Researcher: What surface does this minibinder cover on its target, a DUF4192 family protein from Bifidobacterium?

Target: MTVTTHTRQADATSIRQAIREYRIDRIADNIQHSLGIRDAVILAIIDPTVTDIEFARLVDTPQCPESQNIMNERLTLAFTNRGVTDPQDARRYADQLAINGHGLGYAQLLAAASYIHWACGDIHSASRLAHDALDHEPACSLAAIVISALRRDIQWATTAQ

Starting binder: SVATILVMLDIIYFFLSNLAASSSGDTKKKAKEFMKTVEKLIKEAEKHPEKEKKHLKALKKLIKEVAEAFPKDFADLLHDLQFLRYFNPLN

This is the structural model for those sequences.
Amino acid sequence: MTVTTHTRQADATSIRQAIREYRIDRIADNIQHSLGIRDAVILAIIDPTVTDIEFARLVDTPQCPESQNIMNERLTLAFTNRGVTDPQDARRYADQLAINGHGLGYAQLLAAASYIHWACGDIHSASRLAHDALDHEPACSLAAIVISALRRDIQWATTAQ
Amino acid sequence: SVATILVMLDIIYFFLSNLAASSSGDTKKKAKEFMKTVEKLIKEAEKHPEKEKKHLKALKKLIKEVAEAFPKDFADLLHDLQFLRYFNPLN
């Protein structure tokens, strides 16, 4: 009964699998109601080389020093040097986040979509989605961060093509 | 860079604005007083972007004062600050 599929839906393995299957709809509630899960999902989209062990630590213990180091090291590499590893794929995820965020009124999904679009250089999409997030949740800090970064013209490195 | 200092100031202002809106009495008054200080620091940094060391010193002082004034509420901001860590001027 209660010990089965519901528990697996909340665990890190199930969340990572939903990402691999492009099923953001399956984890929309998790992203909206856990900042740790939201952050782990954002990282896995920006840097898909994050290992399953690292991803599980981000989901299970987001505030521990190792989780903070994983986030810091991988986001710094992406922001300053590599860029988003696969921008086309990341945009696909961001669009799913936006569709589910609009459909459910979930500000954290809209903010996550805005952050990923900002990382991809999609300034207009990022701005629109961040403002939509604030319309739903005026205290959405991640949306405020994106808006401020866009206003101050802070840009991610881009993958050379 | 001054741009990263300005983002940190914008987010502290956002935090204070929400704190002021959700509070009353002394907490609301303190939050509004800090908001005026942040507005002045933003204007100063925008007017004189070349004075980065001055603005960084002012930012560090502000963060210390805000953290001392609102220790529990400031902790709530820390989670999202990890998305600023790669250009965090605080070390």

Modeller: A mostly helical one, mixing hydrophobic and charged residues. Binder helix 1 lies along the target from Leu134 to Ile154, while helix 4 reaches target Arg38, Asp39, Met71 and Tyr115. Every structure and outcome here is a computed prediction, with no laboratory measurement behind it.

Researcher: How does a candidate with binder mutations Val7 to His, Asp80 to Ile and Gln82 to Phe fare?

Modeller: Val7 touches target Ser148, Arg152 and Ile154; Asp80 bonds with target Arg38 and Ser141; Gln82 has no stable partner. The candidate ranks worse. His7 hydrogen-bonds to Ser148 but leaves Arg152, Ile80 loses both polar bonds, and Phe82 stays unengaged. The cause isn't isolated.

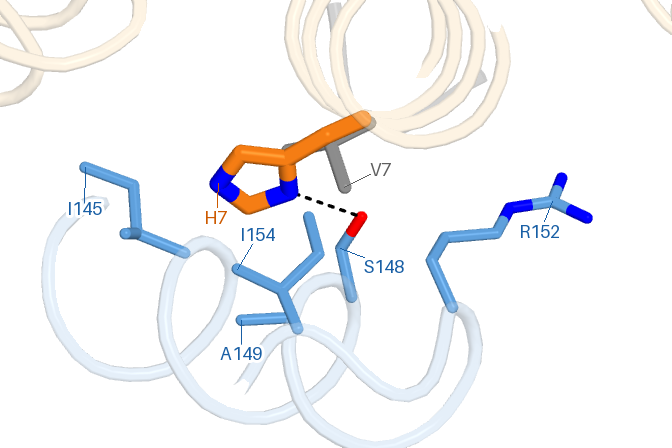
Val7 to His near target Ser148, Arg152 and Ile154, with the old side chain gray, the new orange and target residues blue. Dashes in these pictures mark polar contacts in a single prediction; some don't hold up in repeat predictions, and the text doesn't count them.

Researcher: And Asp10 to Glu?

Modeller: Asp10 hydrogen-bonds to target Ser148, rests against it and forms a salt bridge with target Arg152. Computed binding goes down. Glu10 keeps both bonds and adds a bridge to target Arg151 but loses the packing, so the shorter acid probably fits better.

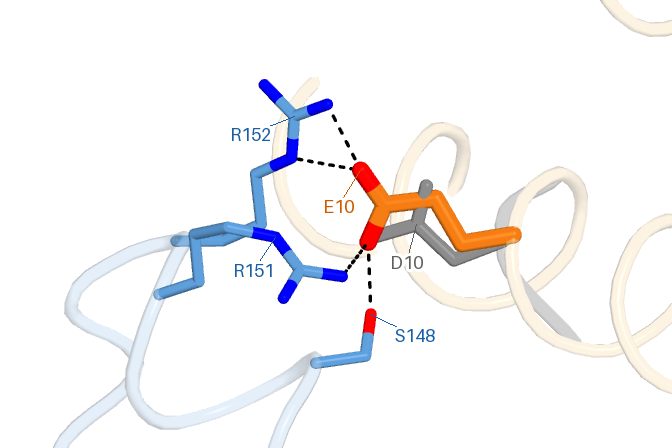
Asp10 to Glu beside target Ser148, Arg151 and Arg152.

Researcher: What about Asp80 to Trp?

Modeller: Asp80 has a salt bridge to target Arg38 and a hydrogen bond to target Ser141. The ranking hardly moves. Trp80 simply leans on Ser141, suggesting those bonds are replaceable.

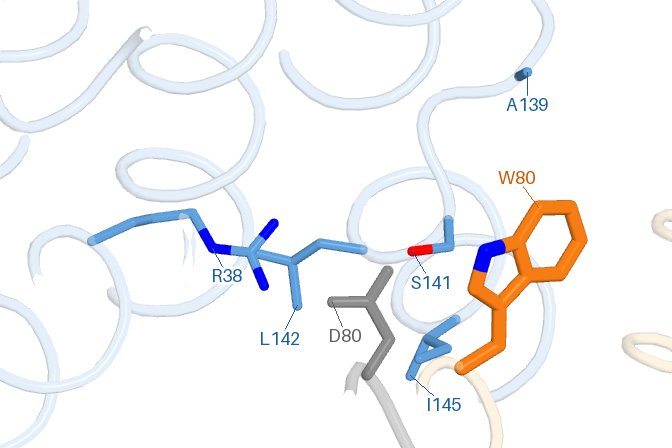
Asp80 to Trp near target Arg38 and Ser141.

Researcher: Leu6 to Lys, Asn18 to Asp and Arg85 to Pro?

Modeller: On the target, Leu6 contacts Arg152, Asn18 grazes Pro138 and Ala139, and Arg85 meets Asn72. This comes out behind in the prediction. Lys6 puts positive charge beside Arg152, Asp18 brushes Ala139, and Pro85 reaches target Leu75, Thr76 and Phe79. Repulsion, or proline straining the helix, could be responsible.

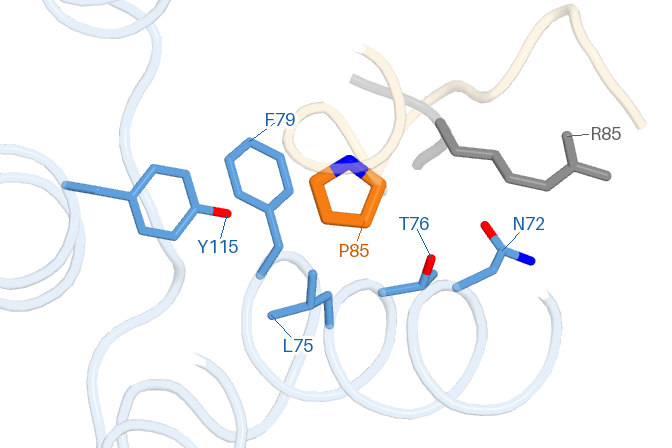
Arg85 to Pro near target Asn72, Leu75, Thr76 and Phe79.

Researcher: What follows from His79 to Gln, Gln82 to Arg and Phe83 to Leu?

Modeller: His79 hydrogen-bonds to target Gln63, Gln82 is free, and Phe83 lies against target Asp39 and Met71. Predicted binding is about level. Gln79 adds a bond to Asp39, Arg82 bonds to target Pro62's backbone, and Leu83 trades Met71 for target Tyr115 and Leu142. Gains and losses may cancel.

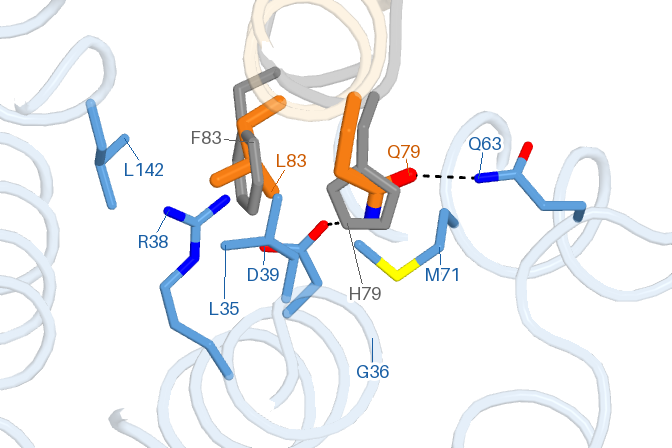
Phe83 to Leu and His79 to Gln near target Asp39, Gln63 and Met71.

Researcher: Asn18 to Thr?

Modeller: Asn18 skims target Pro138 and Ala139. The candidate ranks about the same. Thr18 settles against Ala139, apparently too peripheral a contact to matter.

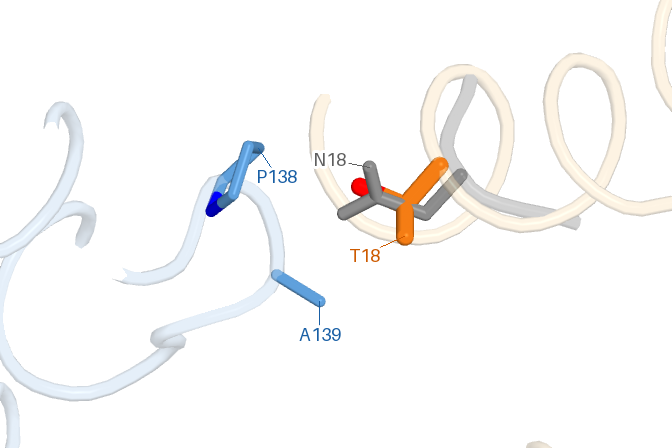
Asn18 to Thr beside target Pro138 and Ala139.

Researcher: How about Phe83 to Asn?

Modeller: That removes the ring touching target Asp39 and Met71. Computed binding holds steady. Asn83 hydrogen-bonds to Asp39, perhaps offsetting the lost packing.

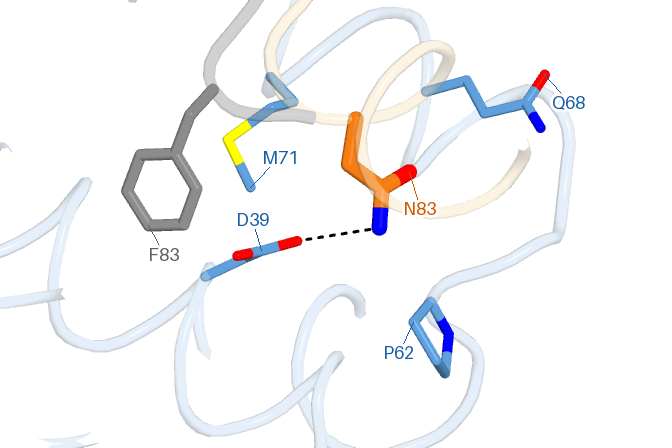
Phe83 to Asn near target Asp39 and Met71, with the old binder overlaid on the new pose.

Researcher: Asn18 to Ser, Glu46 to Asp and Phe87 to Asn?

Modeller: On the target, Asn18 skims Pro138 and Ala139, Glu46 pairs with Arg152, and Phe87 grazes Ile154. The combination is predicted to impair binding. Ser18 brushes Pro138, Asp46 keeps the salt bridge, and Asn87 meets target Phe79. These contacts don't explain the drop.

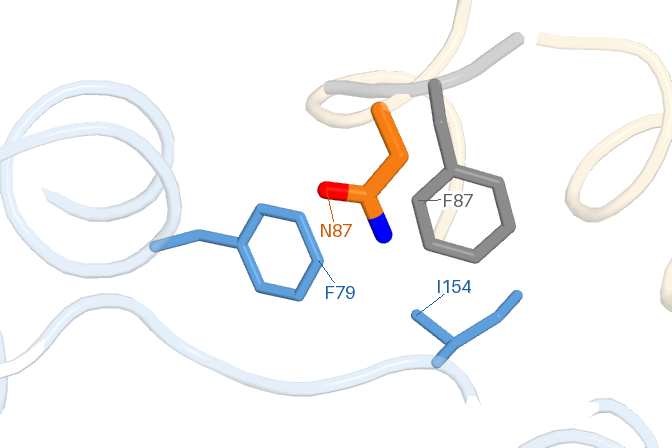
Phe87 to Asn with target Phe79 and Ile154.

Researcher: What of Val7 to Ile, Asp10 to Gln and Phe14 to Met?

Modeller: Val7 and Asp10 both engage target Ser148 and Arg152, while Phe14 covers target Leu134, Ala144 and the Pro138 to Cys140 loop. This ranks far worse. Ile7 and Gln10 lose Ser148, a hydrogen bond replaces the Asp10 salt bridge, and Met14 retains only Ala144. Losing charge and aromatic coverage together probably loosens helix 1.

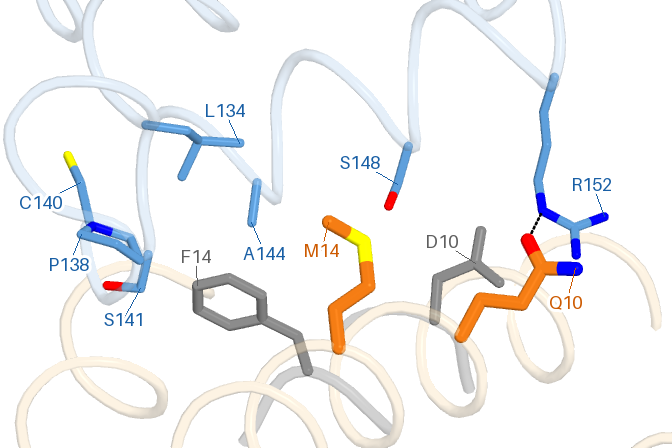
Phe14 to Met and Asp10 to Gln near target Leu134, Ala144, Ser148 and Arg152.

Researcher: Phe83 to Val?

Modeller: Phe83 sits against target Asp39 and Met71. The prediction is essentially unchanged. Val83 contacts Asp39 and target Tyr115, bonding to the latter through its backbone. The position seems tolerant.

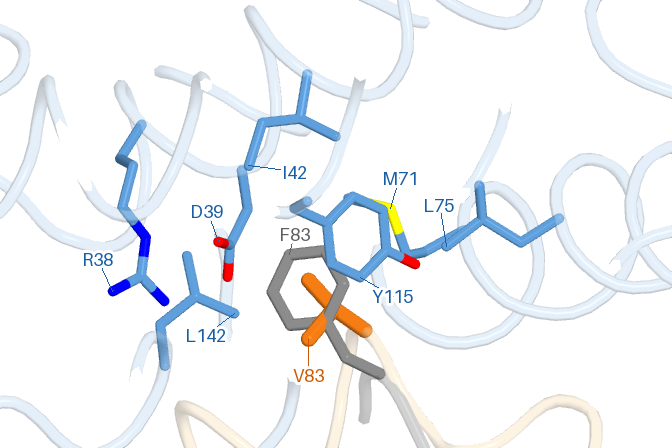
Phe83 to Val near target Asp39, Met71 and Tyr115.

Researcher: And Glu46 to Gly, His79 to Phe and Arg85 to Lys?

Modeller: The originals contact target Arg152, Gln63 and Asn72, respectively. The candidate roughly ties with the baseline, still the starting design. Gly46 loses the salt bridge, Phe79 spreads over target Leu35, Gly36, Pro62 and Gln63, and Lys85 makes only glancing contacts. The bridge may be dispensable, or compensated by packing.

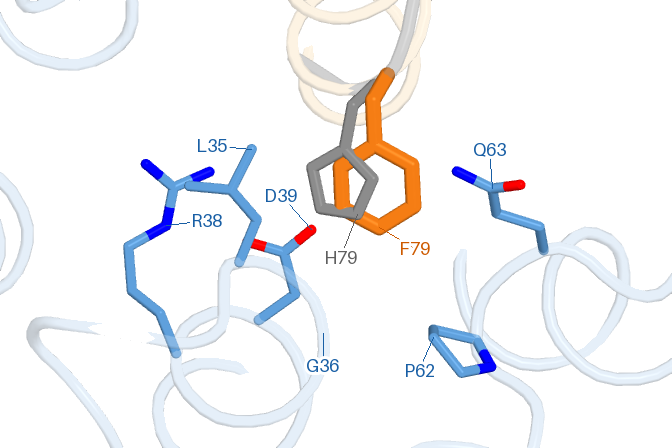
His79 to Phe near target Leu35, Gly36, Pro62 and Gln63.

Researcher: Leu77 to Thr?

Modeller: Leu77 only grazes target Ser141. This ranks better and becomes the baseline. Thr77 also just grazes Ser141, so its own contact doesn't explain the gain. Binder Val7, Asp76 and Tyr86 pick up target Ala149, Leu35 and Met71, respectively, while some other contacts lapse, suggesting a shift in seating.

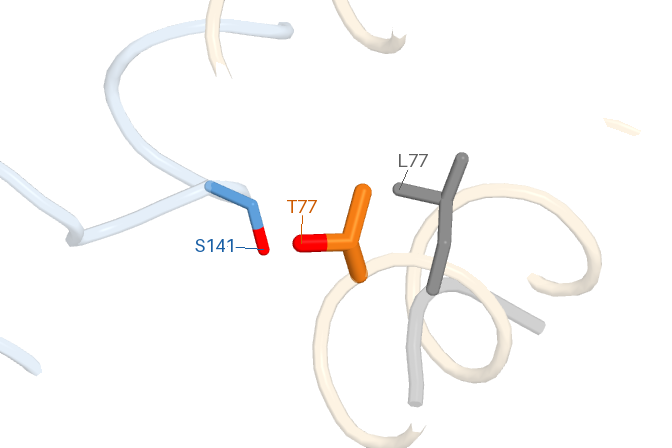
Leu77 to Thr beside target Ser141.

Researcher: With Thr77 carried forward, what does Phe87 to Ala do?

Modeller: Phe87 now rests on target Phe79 and Trp118. Computed binding stays about the same. Ala87 has no lasting contact, but binder Tyr86 regains Phe79, possibly compensating. The baseline keeps Phe87.

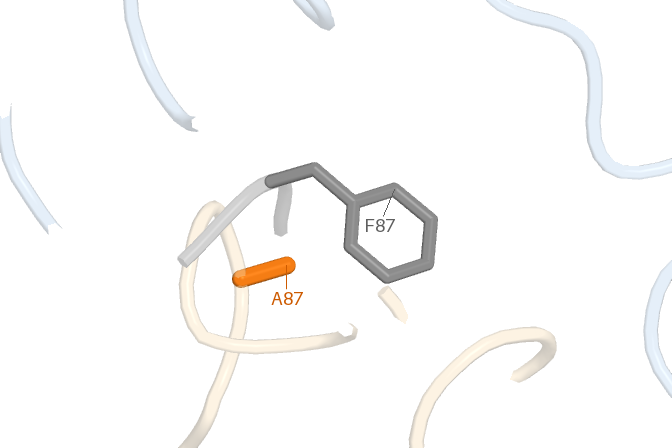
Phe87 to Ala, with the old binder overlaid on the new pose and no target residue close enough to draw.

Researcher: Thr4 to Val, Leu6 to Arg and Phe14 to Pro?

Modeller: On the target, Thr4 brushes Ile154, Leu6 contacts Arg152, and Phe14 covers the patch around Leu134 and Ala144. This is predicted to bind far worse. Val4 changes little, Arg6 brings like charge to Arg152, Pro14 loses the patch, and binder Glu46 loses its salt bridge. Repulsion, the missing ring and helix distortion may all contribute.

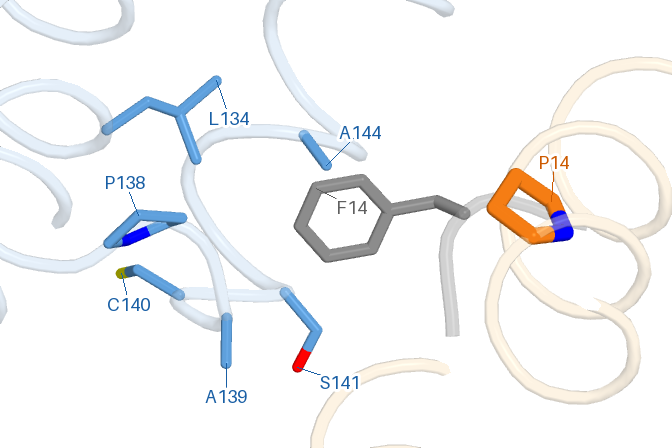
Phe14 to Pro near target Leu134, Cys140 and Ala144.

Researcher: Leu84 to Phe, Arg85 to Ala and Phe87 to Ala?

Modeller: On the target, Leu84 touches Ile145, Arg85 skims Asn72, and Phe87 meets Phe79 and Trp118. The candidate comes out ahead in the prediction, and all three mutations join the baseline. Phe84 spans Ile145 and Trp118, Ala85 still skims Asn72, and Ala87 nestles against target Leu75, Phe79 and Trp156. Ala87 alone is neutral, so perhaps it makes room for the larger Phe84, though no candidate isolates that pairing.

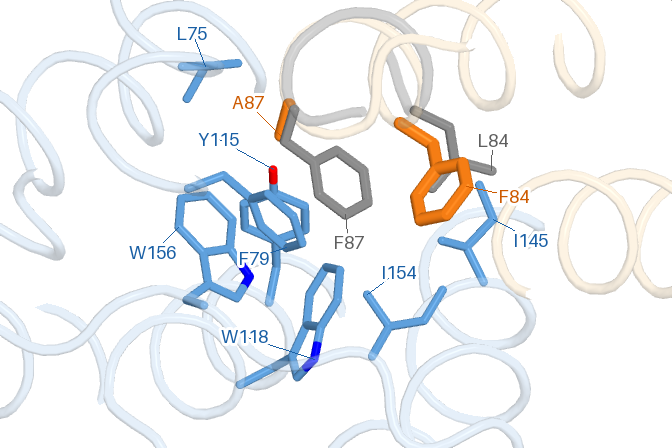
Phe87 to Ala and Leu84 to Phe near target Phe79, Trp118, Ile145 and Trp156.

Researcher: How about Leu6 to Met, Leu81 to Ser and Phe84 to Ile?

Modeller: On the target, Leu6 contacts Arg152, Leu81 grazes Ile145, and Phe84 spans Ile145 and Trp118. Computed binding goes down. Met6 and Ser81 keep similar contacts, but Ile84 misses Trp118. That lost reach is a plausible cause, although serine may also weaken the helix.

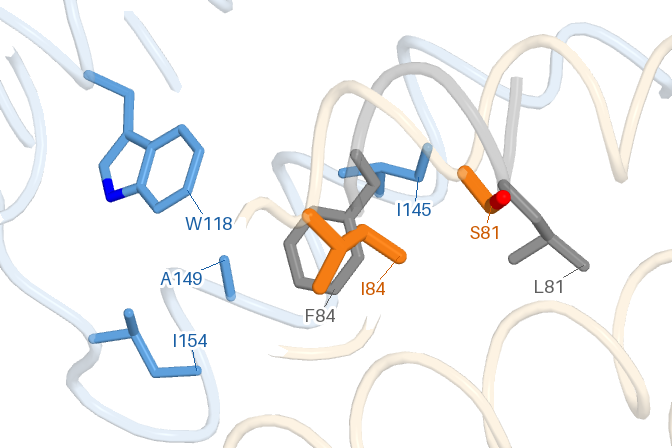
Phe84 to Ile and Leu81 to Ser near target Trp118 and Ile145.

Researcher: Which candidate ranks best overall?

Modeller: The one carrying Leu77 to Thr, Leu84 to Phe, Arg85 to Ala and Phe87 to Ala. It ranks far better than the start, with a confidently predicted interface.

Its sequence: SVATILVMLDIIYFFLSNLAASSSGDTKKKAKEFMKTVEKLIKEAEKHPEKEKKHLKALKKLIKEVAEAFPKDFADTLHDLQFFAYANPLN

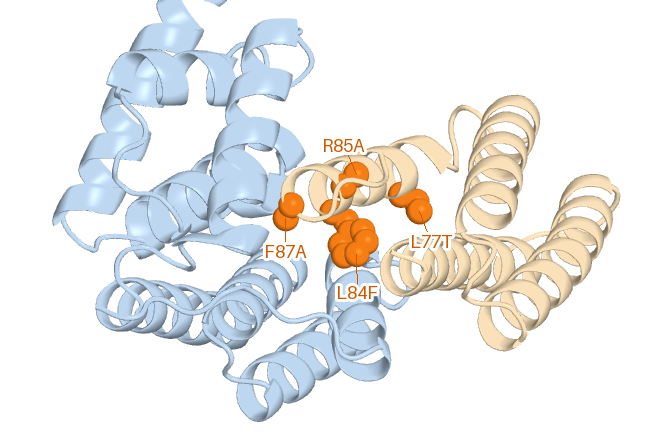
The final complex, with the target pale blue, the binder pale orange and side chains that differ from the start as orange spheres.

Researcher: What does this target want from a binder?

Modeller: On helix 1, the predictions favor a short acid, Asp10, facing target Ser148, Arg151 and Arg152. They also favor hydrophobic Leu6 and Val7 nearby and aromatic Phe14 over target Leu134 and Ala144, though that evidence comes from combined mutations.

On helix 4, they favor Thr77, plus aromatic Phe84 reaching target Trp118 and Ile145 alongside small Ala85 and Ala87. Binder positions 79, 80 and 83 contact the target but accept some quite different side chains, so extra contacts there need not raise the ranking.

The predictions argue against lengthening Asp10 and, less directly, against neutralizing it, placing positive charge at binder position 6 beside target Arg152, removing the binder's rings at 14 or 84, or putting proline in either interface helix.